Scientist: The target is large ribosomal subunit protein uL16 from Ehrlichia ruminantium. The site takes in its C-terminal strand and tail, a nearby helix, and a loop and strand from earlier in the chain. The binder is an antibody Fv.

The target sequence is MFIPKKTKYKKDFKGRISGNAKGGYTLAFGTYGLKSLEPGRLTSKQVESARRSISRTLKRVGKVWIRVFCHTPVSKKPMDVRMGKGKGSIEMWVCKVKPGKILFEISGVSLNLAKEALQKSQAKLPVKCKFISDEL

The starting design is VH: EVQLVESGAEVKKPGSSVKVSCKASGGTFNNLVISWVRQAPGQGLEWMGRIRIRNFETRYAQKFQGRVTITADESTSTAYMELSSLRSEDTAVYYCARFASSYYPDRKSYWGQGTTVTVSS VL: QSALTQPASVSGSLGQSVTISCTGTSSDIGLLEFVSWYQQHPGKAPNLMIYDTTRPSGVSNRFSGSKSGNTASLTISGLQAEDEADYYCSSLTDDQVVVFGGGTKLTVL

Folding the sequences together gives this model.
């Protein structure tokens, strides 16, 4: 599971997801992609669930890239209200995505298999997505 | 908006080679997939192959495998198609194109103006 | 031989509608999920009229595309003289090879 240790988060690294204004809207690694159609917040568990769905459908053939990283901690309540804000326990890690953000990329598989893998994986995500290909 | 401009017409002898250029402008060259399509007089469109600029990966139609080479030069934003061992039946108009795809948000295809290649003795 | 079959010619009168079919002829083409339609006038490069079932901006709303099963269709309503041209469908095989249909000559009477 993709969760950093709590003690490493006394520093303020929360805020915007890095790179959301600069990149991630074009294919960089693969030839097929899954693109978000709407804004949303993805948790690291959702991203991992989608990745597993892709890997299962591909049966370990080809290559998969994850284009989002959930580095923003989220807590459900102030941890230790005696100590003030910013002390809550981290419950999950999230990333913010905008419409057009590419979430996953694939290469090295047939068109129909890539489409199936990426379309199935969007069921694990809280945003509507679209299969893209630079060939069709 | 992407624009593709091809090199001028060519007259070639059988057995020689031809190299047609396709200069791209108006977009991000690295982002393109450039295809080559030919059309013999009175005939239909025939896809020859393509190059993905960002990784220089090529794919060729089986009919042309071994005779066609597609390349690109990022510094000049130009793709090239070279066809070797020319025969009279290679006489055609040669187009470069960037097809519409789900990747490109404009939902448009861009074609070069076509390059006439005549193979005669 | 093309894996996409089109009629060699169709005709229609000014103001009428015509439909041009494009049918996959091999299992590699399958459901024609990525079919595009091109118009080509003599001496000119092809022009994209329909991407899958979507009309690109700048293309007249007289042109529409549909698909069902293994057949895609281009419909041109309100025929005008400038619609007289060759029309090609295209698709991508599972191995990522582009295929064009043989073309259909539209004659406007």
């Amino acid at each position: 599971m993709f969760i950093p240790k709590k003690t490493k988060y006394k520093k303020d690294f929360k805020g915007r997801i890095s790179g959301n204004a600069k990149g991630g809207y074009t294919l960089a690694f693969g030839t097929y992609g899954l693109k978000s159609l709407e804004p949303g917040r993805l948790t690291s568990k959702q991203v991992e669930s989608a990745r597993r769905s892709i890997s299962r459908t591909l049966k370990r053939v080809g290559k998969v890239w994850i284009r989002v990283f959930c580095h923003t901690p989220v807590s459900k309540k102030p941890m230790d209200v005696r100590m003030g804000k910013g002390k809550g326990s981290i419950e999950m890690w999230v990333c913010k995505v905008k419409p057009g953000k590419i979430l996953f990329e694939i290469s090295g598989v047939s068109l129909n298999l890539a489409k199936e893998a990426l379309q199935k994986s969007q069921a694990k995500l809280p945003v509507k997505c679209k299969f893209i290909s630079d060939e069709l | 908006e992407v624009q593709l401009v091809e090199s001028g017409a060519e007259v070639k002898k059988p057995g020689s080679s031809v190299k047609v250029s396709c200069k791209a402008s108006g977009g991000t060259f690295n982002n393109l997939v450039i295809s080559w399509v030919r059309q013999a007089p009175g005939q239909g469109l025939e896809w020859m192959g393509r190059i993905r600029i960002r990784n220089f990966e090529t794919r060729y139609a089986q009919k042309f495998q071994g005779r066609v080479t597609i390349t690109a030069d990022e510094s000049t934003s130009t793709a090239y198609m070279e066809l070797s061992s020319l025969r009279s039946e290679d006489t055609a108009v040669y187009y470069c194109a960037r097809f519409a795809s789900s990747y490109y948000p404009d939902r448009k295809s861009y074609w070069g103006q076509g390059t006439t290649v005549t193979v005669s003795s | 031989q093309s894996a996409l079959t089109q009629p060699a010619s169709v005709s229609g009168s000014l103001g009428q509608s015509v439909t041009i079919s494009c049918t996959g002829t091999s299992s590699d083409i399958g459901l024609l999920e990525f079919v595009s339609w091109y118009q080509q006038h003599p001496g000119k490069a092809p022009n994209l009229m329909i991407y899958d079932t979507t009309r690109p901006s700048g293309v007249s709303n007289r042109f529409s595309g549909s698909k069902s099963g293994n057949t895609a269709s281009l419909t041109i309503s309100g025929l005008q003289a400038e619609d007289e041209a060759d029309y090609y469908c295209s698709s991508l095989t599972d191995d990522q090879v582009v295929v064009f249909g043989g073309g259909t000559k539209l004659t406007v009477l």

Colleague: The structures and outcomes all come from computation, not from experiment. Binder residues carry HC or LC for heavy or light chain, and unprefixed residues are the target's. Numbering is sequential along each chain, with no antibody scheme.

Scientist: How does HC N31R/LC E33D look for binding?

Colleague: Unremarkable, with predicted binding about unchanged, so the start remains the running best. HC position 31, in CDR-H1, only grazes target T26 with either side chain. In CDR-L1, the shorter aspartate keeps the salt bridge to K115, which probably explains the tolerance.

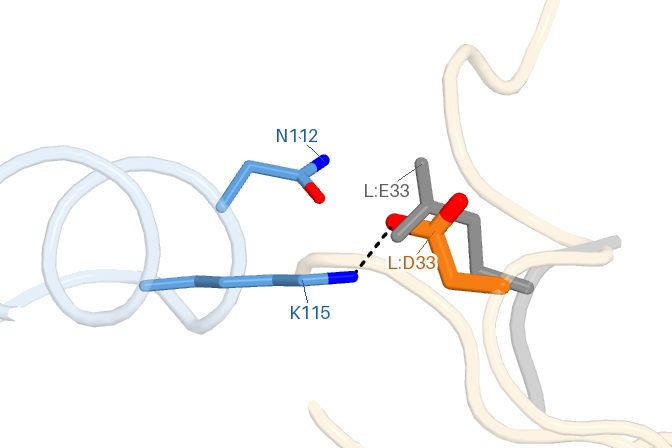
LC E33D beside target N112 and K115, with the old side chain gray, the new one orange and target residues blue. These views use one predicted model apiece and draw its polar contacts as dashes; the text goes by what most predictions agree on, which may be fewer bonds.

Scientist: Does HC S102A/Y103S leave affinity intact?

Colleague: Predicted affinity actually increases, making this the running best. In CDR-H3, HC A102 still rests against I132, trading hydrogen bonds to the S133 and L136 backbones for one from its own backbone to K35. HC S103 gives up the tyrosine's contacts with T26 and S133 but keeps L27 and D134. Smaller side chains may seat the loop better, though this trial cannot separate the two replacements.

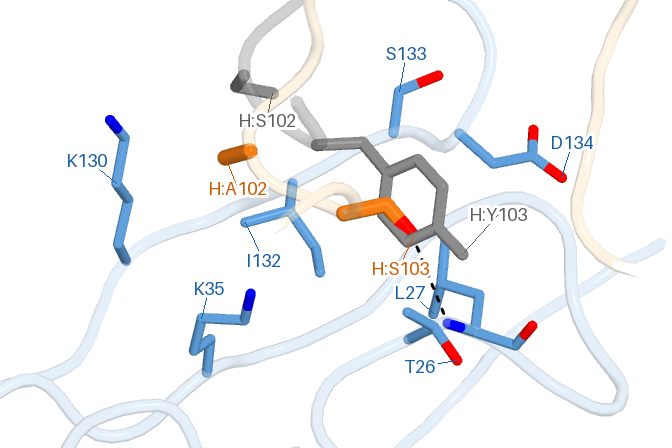
HC S102A/Y103S with target T26, L27, K35, I132, S133 and D134.

Scientist: What's the binding verdict on HC V33I/S103D?

Colleague: Unfavorable: much weaker predicted binding. HC I33, in CDR-H1, touches D134 as the valine did, and HC D103 keeps the serine's contacts while adding T26. Placing a carboxylate beside acidic D134 could cause repulsion, but the bulkier isoleucine may share the blame.

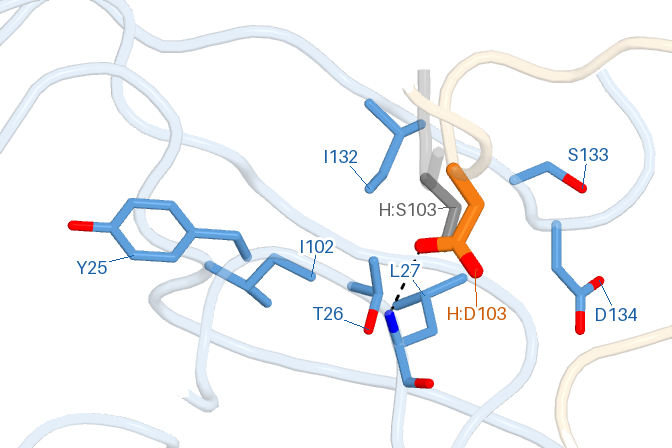
HC S103D near target T26, L27 and D134.

Scientist: If you tried HC A102S/LC E33D, what would you anticipate?

Colleague: Essentially no change in predicted binding, so neither is kept. HC S102 makes the alanine's contacts with K35 and I132, suggesting that either small residue fits. LC D33 loses touch with F131 but still pairs with K115.

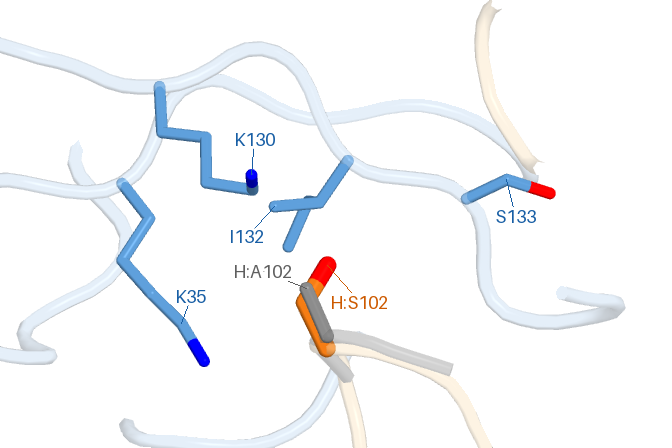
HC A102S beside target K35 and I132.

Scientist: Consider HC S101L/A102Y. Does it raise, lower or preserve binding?

Colleague: It lowers predicted binding sharply. In the running best, HC S101 hydrogen-bonds to the S133 backbone and lies against D134 and L136, while HC A102 meets I132. The variant has no reliable modelled placement, so its contacts are unknown. Plausibly, two large side chains cannot fit so near the target strand.

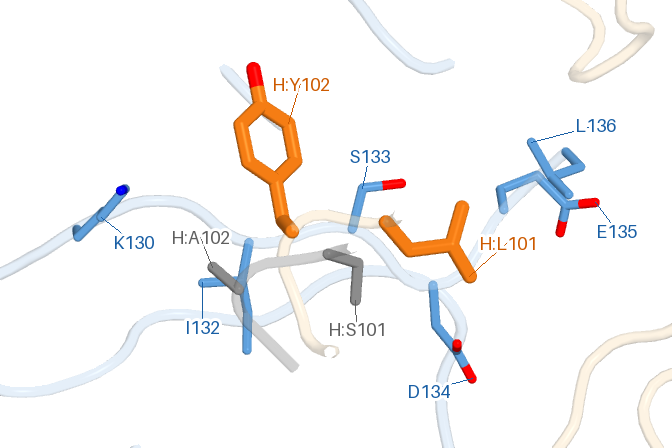
HC S101L/A102Y with target I132, S133, D134 and L136.

Scientist: How does HC S101R look on its own?

Colleague: Poor; computed binding deteriorates greatly. Arginine bonds to the backbone of D134 instead of S133, and HC V33 and HC R52 lose their packing against D134 and T31, respectively. A new salt bridge from HC R59 to E135 doesn't compensate. I infer that the long side chain disturbs a fit that serine allows.

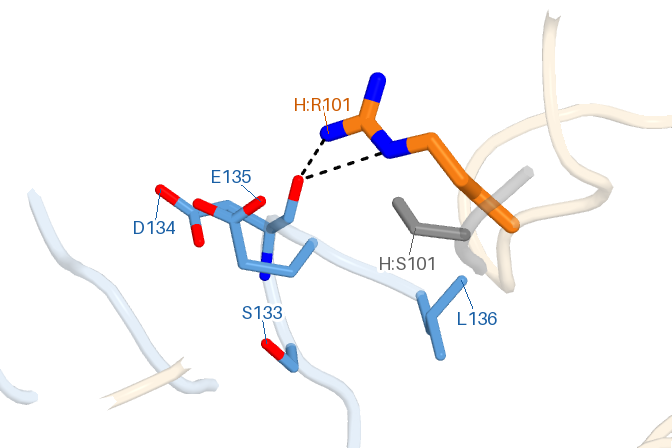
HC S101R against target S133, D134, E135 and L136.

Scientist: Does HC R52H/LC F34S leave affinity intact?

Colleague: No, predicted affinity drops steeply, and no dependable bound arrangement emerges. HC R52, in CDR-H2, normally forms salt bridges with D134 and E135, which a shorter, mostly neutral histidine is unlikely to match. LC F34, in CDR-L1, covers L111, F131, I132, S133 and L136, far more surface than serine could. Either loss might be responsible.

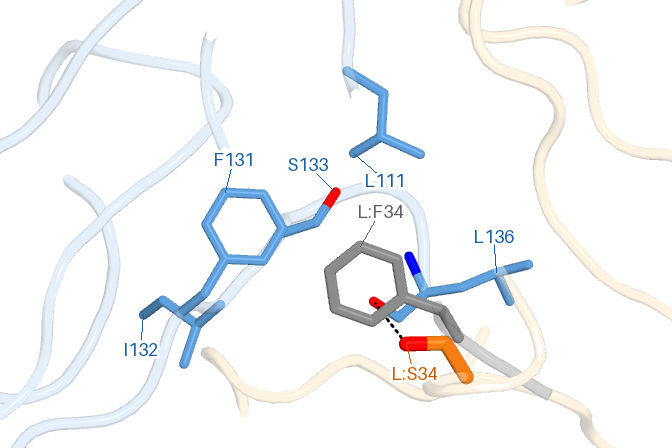
LC F34S among target L111, F131, I132, S133 and L136.

Scientist: What's the verdict on HC S103Y/LC Q96G?

Colleague: Unfavorable: weaker binding is predicted. The tyrosine reaches T26 but here lacks the serine's hydrogen bond to the L27 backbone. In CDR-L3, glycine gives up the glutamine's hydrogen bonds to T31 and Y32. Both replacements remove polar contacts, so either could contribute.

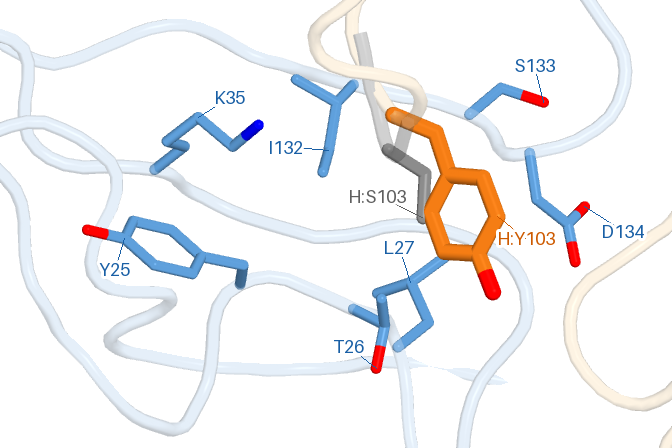
HC S103Y near target T26, L27 and D134.

Scientist: What would you anticipate from HC S103Y alone?

Colleague: A decline in predicted binding. This time the tyrosine keeps the L27 hydrogen bond and adds T26, yet HC R54 loses its hold on A28, and HC F99 on L136. The ring seems to unsettle other contacts, which suggests that serine here contributed to the earlier gain.

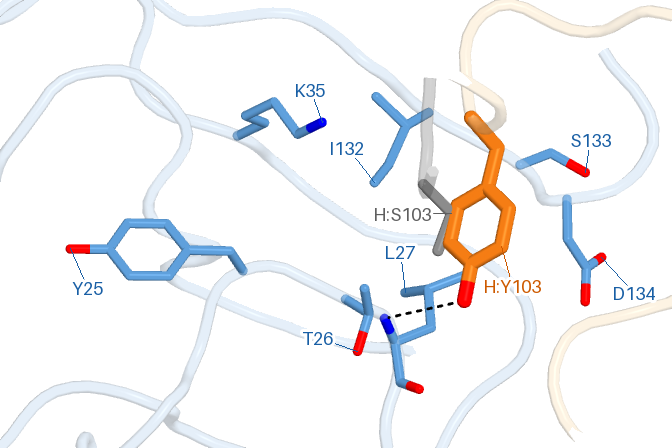
HC S103Y with target Y25, T26, L27 and D134.

Scientist: Consider LC Q96N. Does it raise, lower or preserve binding?

Colleague: It raises predicted binding slightly and becomes the running best. The shorter amide keeps the hydrogen bond to Y32 and loses the one to T31. Elsewhere, LC V98 gains contact with E135, while HC R52 loses its salt bridge there. These exchanges don't clearly explain the small gain.

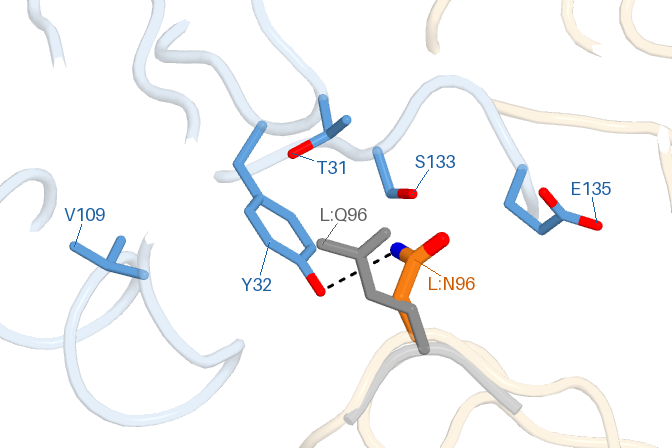
LC Q96N beside target T31, Y32 and E135.

Scientist: How does HC P105D/LC G30F look for binding?

Colleague: Poor; modelled binding deteriorates. LC G30, in CDR-L1, only brushes the target helix, whereas phenylalanine leans on K115 and makes backbone hydrogen bonds to N112 and K115. HC position 105 has no lasting contact either way. Losing proline might loosen CDR-H3, but the two effects aren't separated.

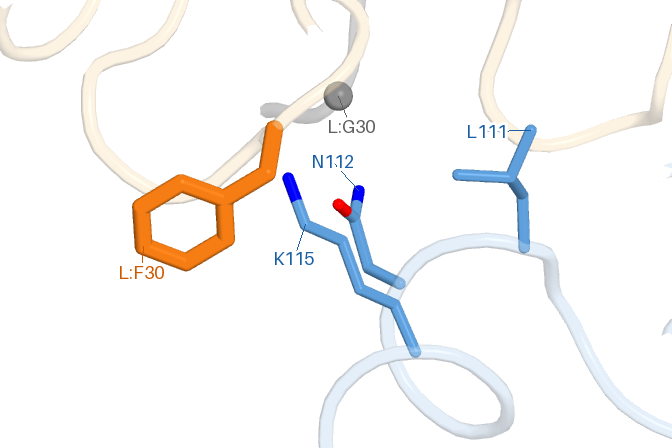
LC G30F next to target L111, N112 and K115.

Scientist: Does HC S103Y/LC D94N leave affinity intact?

Colleague: No, expected affinity falls a long way. HC Y103 loses the serine's contact with D134, and HC R54 loses its salt bridge to that residue. In CDR-L3, LC N94 keeps most of the aspartate's contacts but drops one hydrogen bond to the L111 backbone. Tyrosine alone cost less on an earlier design, so the missing carboxylate probably adds to the damage.

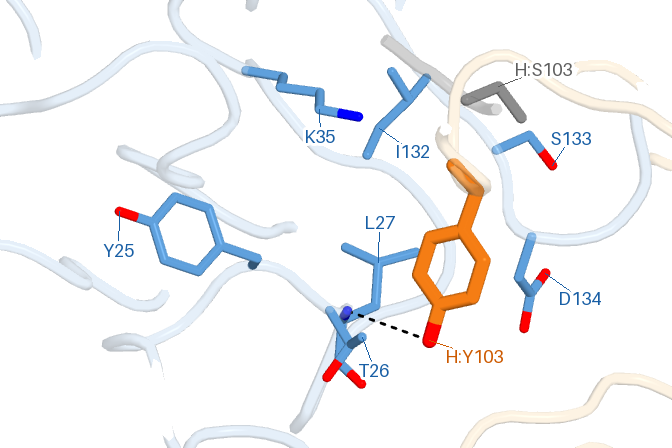
HC S103Y alongside target T26, L27 and D134.

Scientist: What's the binding verdict on LC G30Y/V97T?

Colleague: Favorable: stronger predicted binding, and both join the running best. Tyrosine lies across L111, N112 and K115, helix surface that glycine hardly reached, and LC D94 gains a hydrogen bond to S110. LC position 97 makes no persistent contact before or after. The tyrosine's packing is a plausible explanation, though threonine could help indirectly.

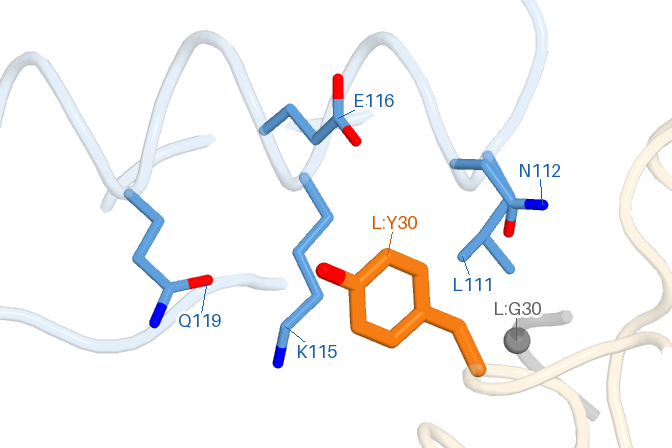
LC G30Y next to target L111, N112 and K115.

Scientist: If you tried HC R54I/P105H, what would you anticipate?

Colleague: A large decline in computed binding. In CDR-H2, isoleucine still touches A28 but cannot make the arginine's salt bridge to D134 or its hydrogen bonds to the A28 and G30 backbones. HC H105 reaches N20, A21 and Y25, where proline only skimmed T26. That suggests a shifted binder, perhaps because its arginine anchor is gone.

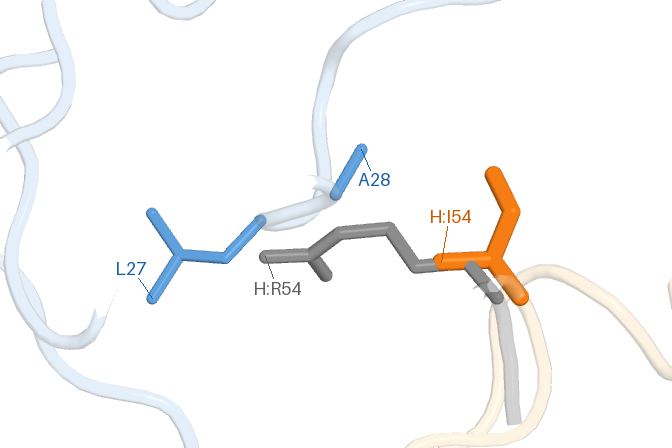
HC R54I near target L27 and A28, with the old binder laid onto the new pose.

Scientist: Consider LC N96Y. Does it raise, lower or preserve binding?

Colleague: It lowers predicted binding greatly. Asparagine hydrogen-bonds to Y32 and E135. Tyrosine presses against T31, Y32 and E135 and bonds to D134 and the E135 backbone, but the Y32 bond disappears, as does some packing by HC R52, HC S101 and HC S103. The ring apparently makes its contacts at the heavy chain's expense.

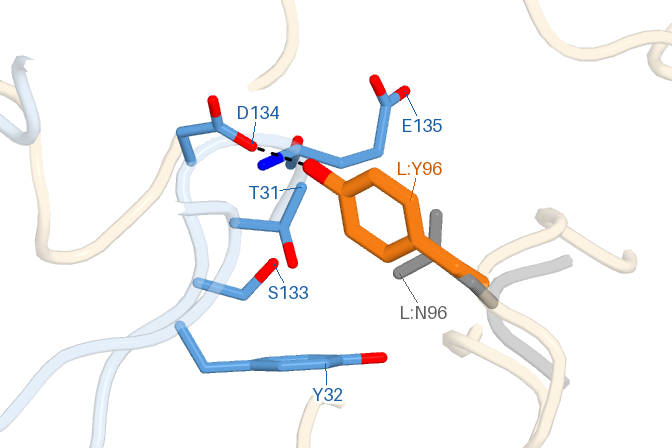
LC N96Y among target T31, Y32, D134 and E135.

Scientist: How does HC Y104T/LC E33D look?

Colleague: Poor; predicted binding deteriorates severely. LC D33 keeps the K115 salt bridge and loses F131, a pattern tolerated earlier. HC position 104 goes from scarcely meeting D134 to scarcely meeting T26, so direct contacts explain little. The tyrosine may support the shape of CDR-H3, though its effect isn't isolated.

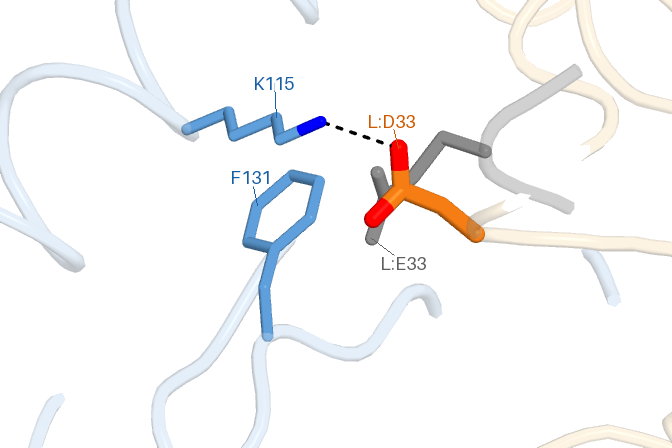
LC E33D beside target K115 and F131.

Scientist: Does LC D28L/Y30W leave affinity intact?

Colleague: No, modelled affinity drops heavily. Tryptophan keeps K115 but leaves L111 and N112 for Q119 and F131, while leucine loses the aspartate's faint contact with N112. The larger ring may sit poorly on the helix, or the leucine may alter CDR-L1.

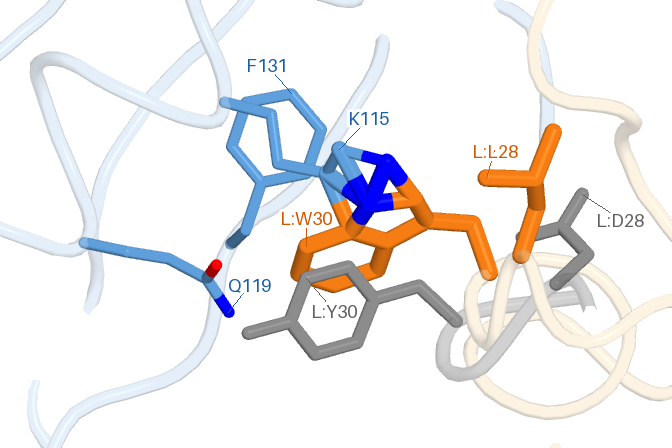
LC D28L/Y30W with target K115, Q119 and F131, the old binder laid onto the new pose.

Scientist: What's the verdict on LC N96L?

Colleague: Unfavorable: far weaker predicted binding. Leucine touches Y32 and L111, but its side chain cannot form the asparagine's hydrogen bonds to Y32 and E135. Since the two residues are similar in size, polarity appears to matter here.

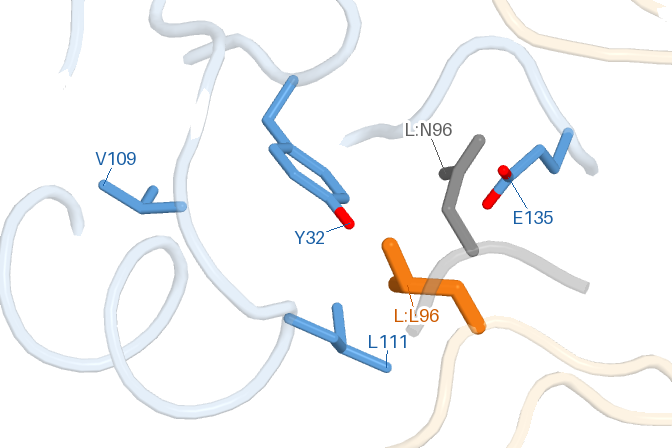
LC N96L near target Y32, L111 and E135.

Scientist: What would you anticipate from HC S103V/LC D94S?

Colleague: A steep decline in predicted binding. Valine stays against L27 and D134 but loses the hydrogen bond to the L27 backbone. LC S94 retains only the backbone-to-backbone bond with L111, shedding the aspartate's network with S110 and N112. Either loss of hydrogen bonding could account for it.

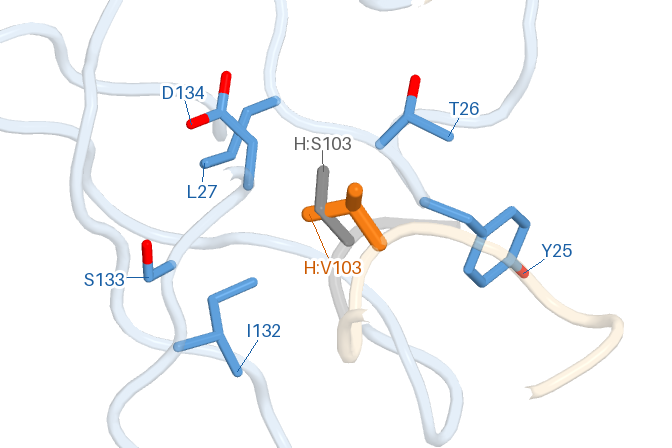
HC S103V beside target L27 and D134.

Scientist: Which design comes out best overall?

Colleague: The one carrying HC S102A/Y103S and LC G30Y/Q96N/V97T. It is predicted to bind far better than the start, with a confidently modelled interface.

Its sequence is VH: EVQLVESGAEVKKPGSSVKVSCKASGGTFNNLVISWVRQAPGQGLEWMGRIRIRNFETRYAQKFQGRVTITADESTSTAYMELSSLRSEDTAVYYCARFASASYPDRKSYWGQGTTVTVSS VL: QSALTQPASVSGSLGQSVTISCTGTSSDIYLLEFVSWYQQHPGKAPNLMIYDTTRPSGVSNRFSGSKSGNTASLTISGLQAEDEADYYCSSLTDDNTVVFGGGTKLTVL

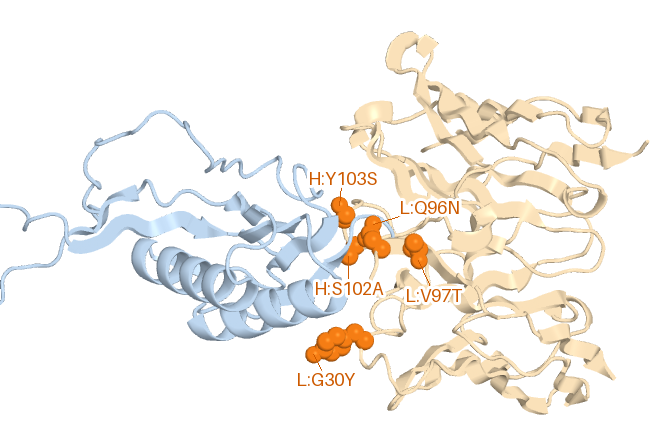
The whole final complex, with the target pale blue, the binder pale orange and side chains that differ from the start as orange spheres.

Scientist: So what does this target want from a binder?

Colleague: The predictions favor positive charge around its acidic tail, with HC R50 at E135 and HC R52 and HC R54 at D134. They favor small residues where CDR-H3 meets the target: serine at HC 101, alanine or serine at HC 102, and serine at HC 103.

On the light chain, the favored design sets LC F34 and LC L92 against hydrophobic L111 and L136. It meets the helix with LC Y30, an acid at LC 33 for K115, and the hydrogen bonds of LC D94, whose negative charge should suit the start of a helix. LC 96 does best with an amide, asparagine slightly ahead of glutamine.

The clearest things to avoid are arginine at HC 101, tyrosine at HC 103, and leucine or tyrosine at LC 96. Paired replacements also argue, less directly, against aspartate or valine at HC 103, and against giving up HC R52, HC R54, HC Y104, HC P105, LC F34 or LC D94. Throughout, the predictions favor keeping both chains seated over adding contacts at any one position.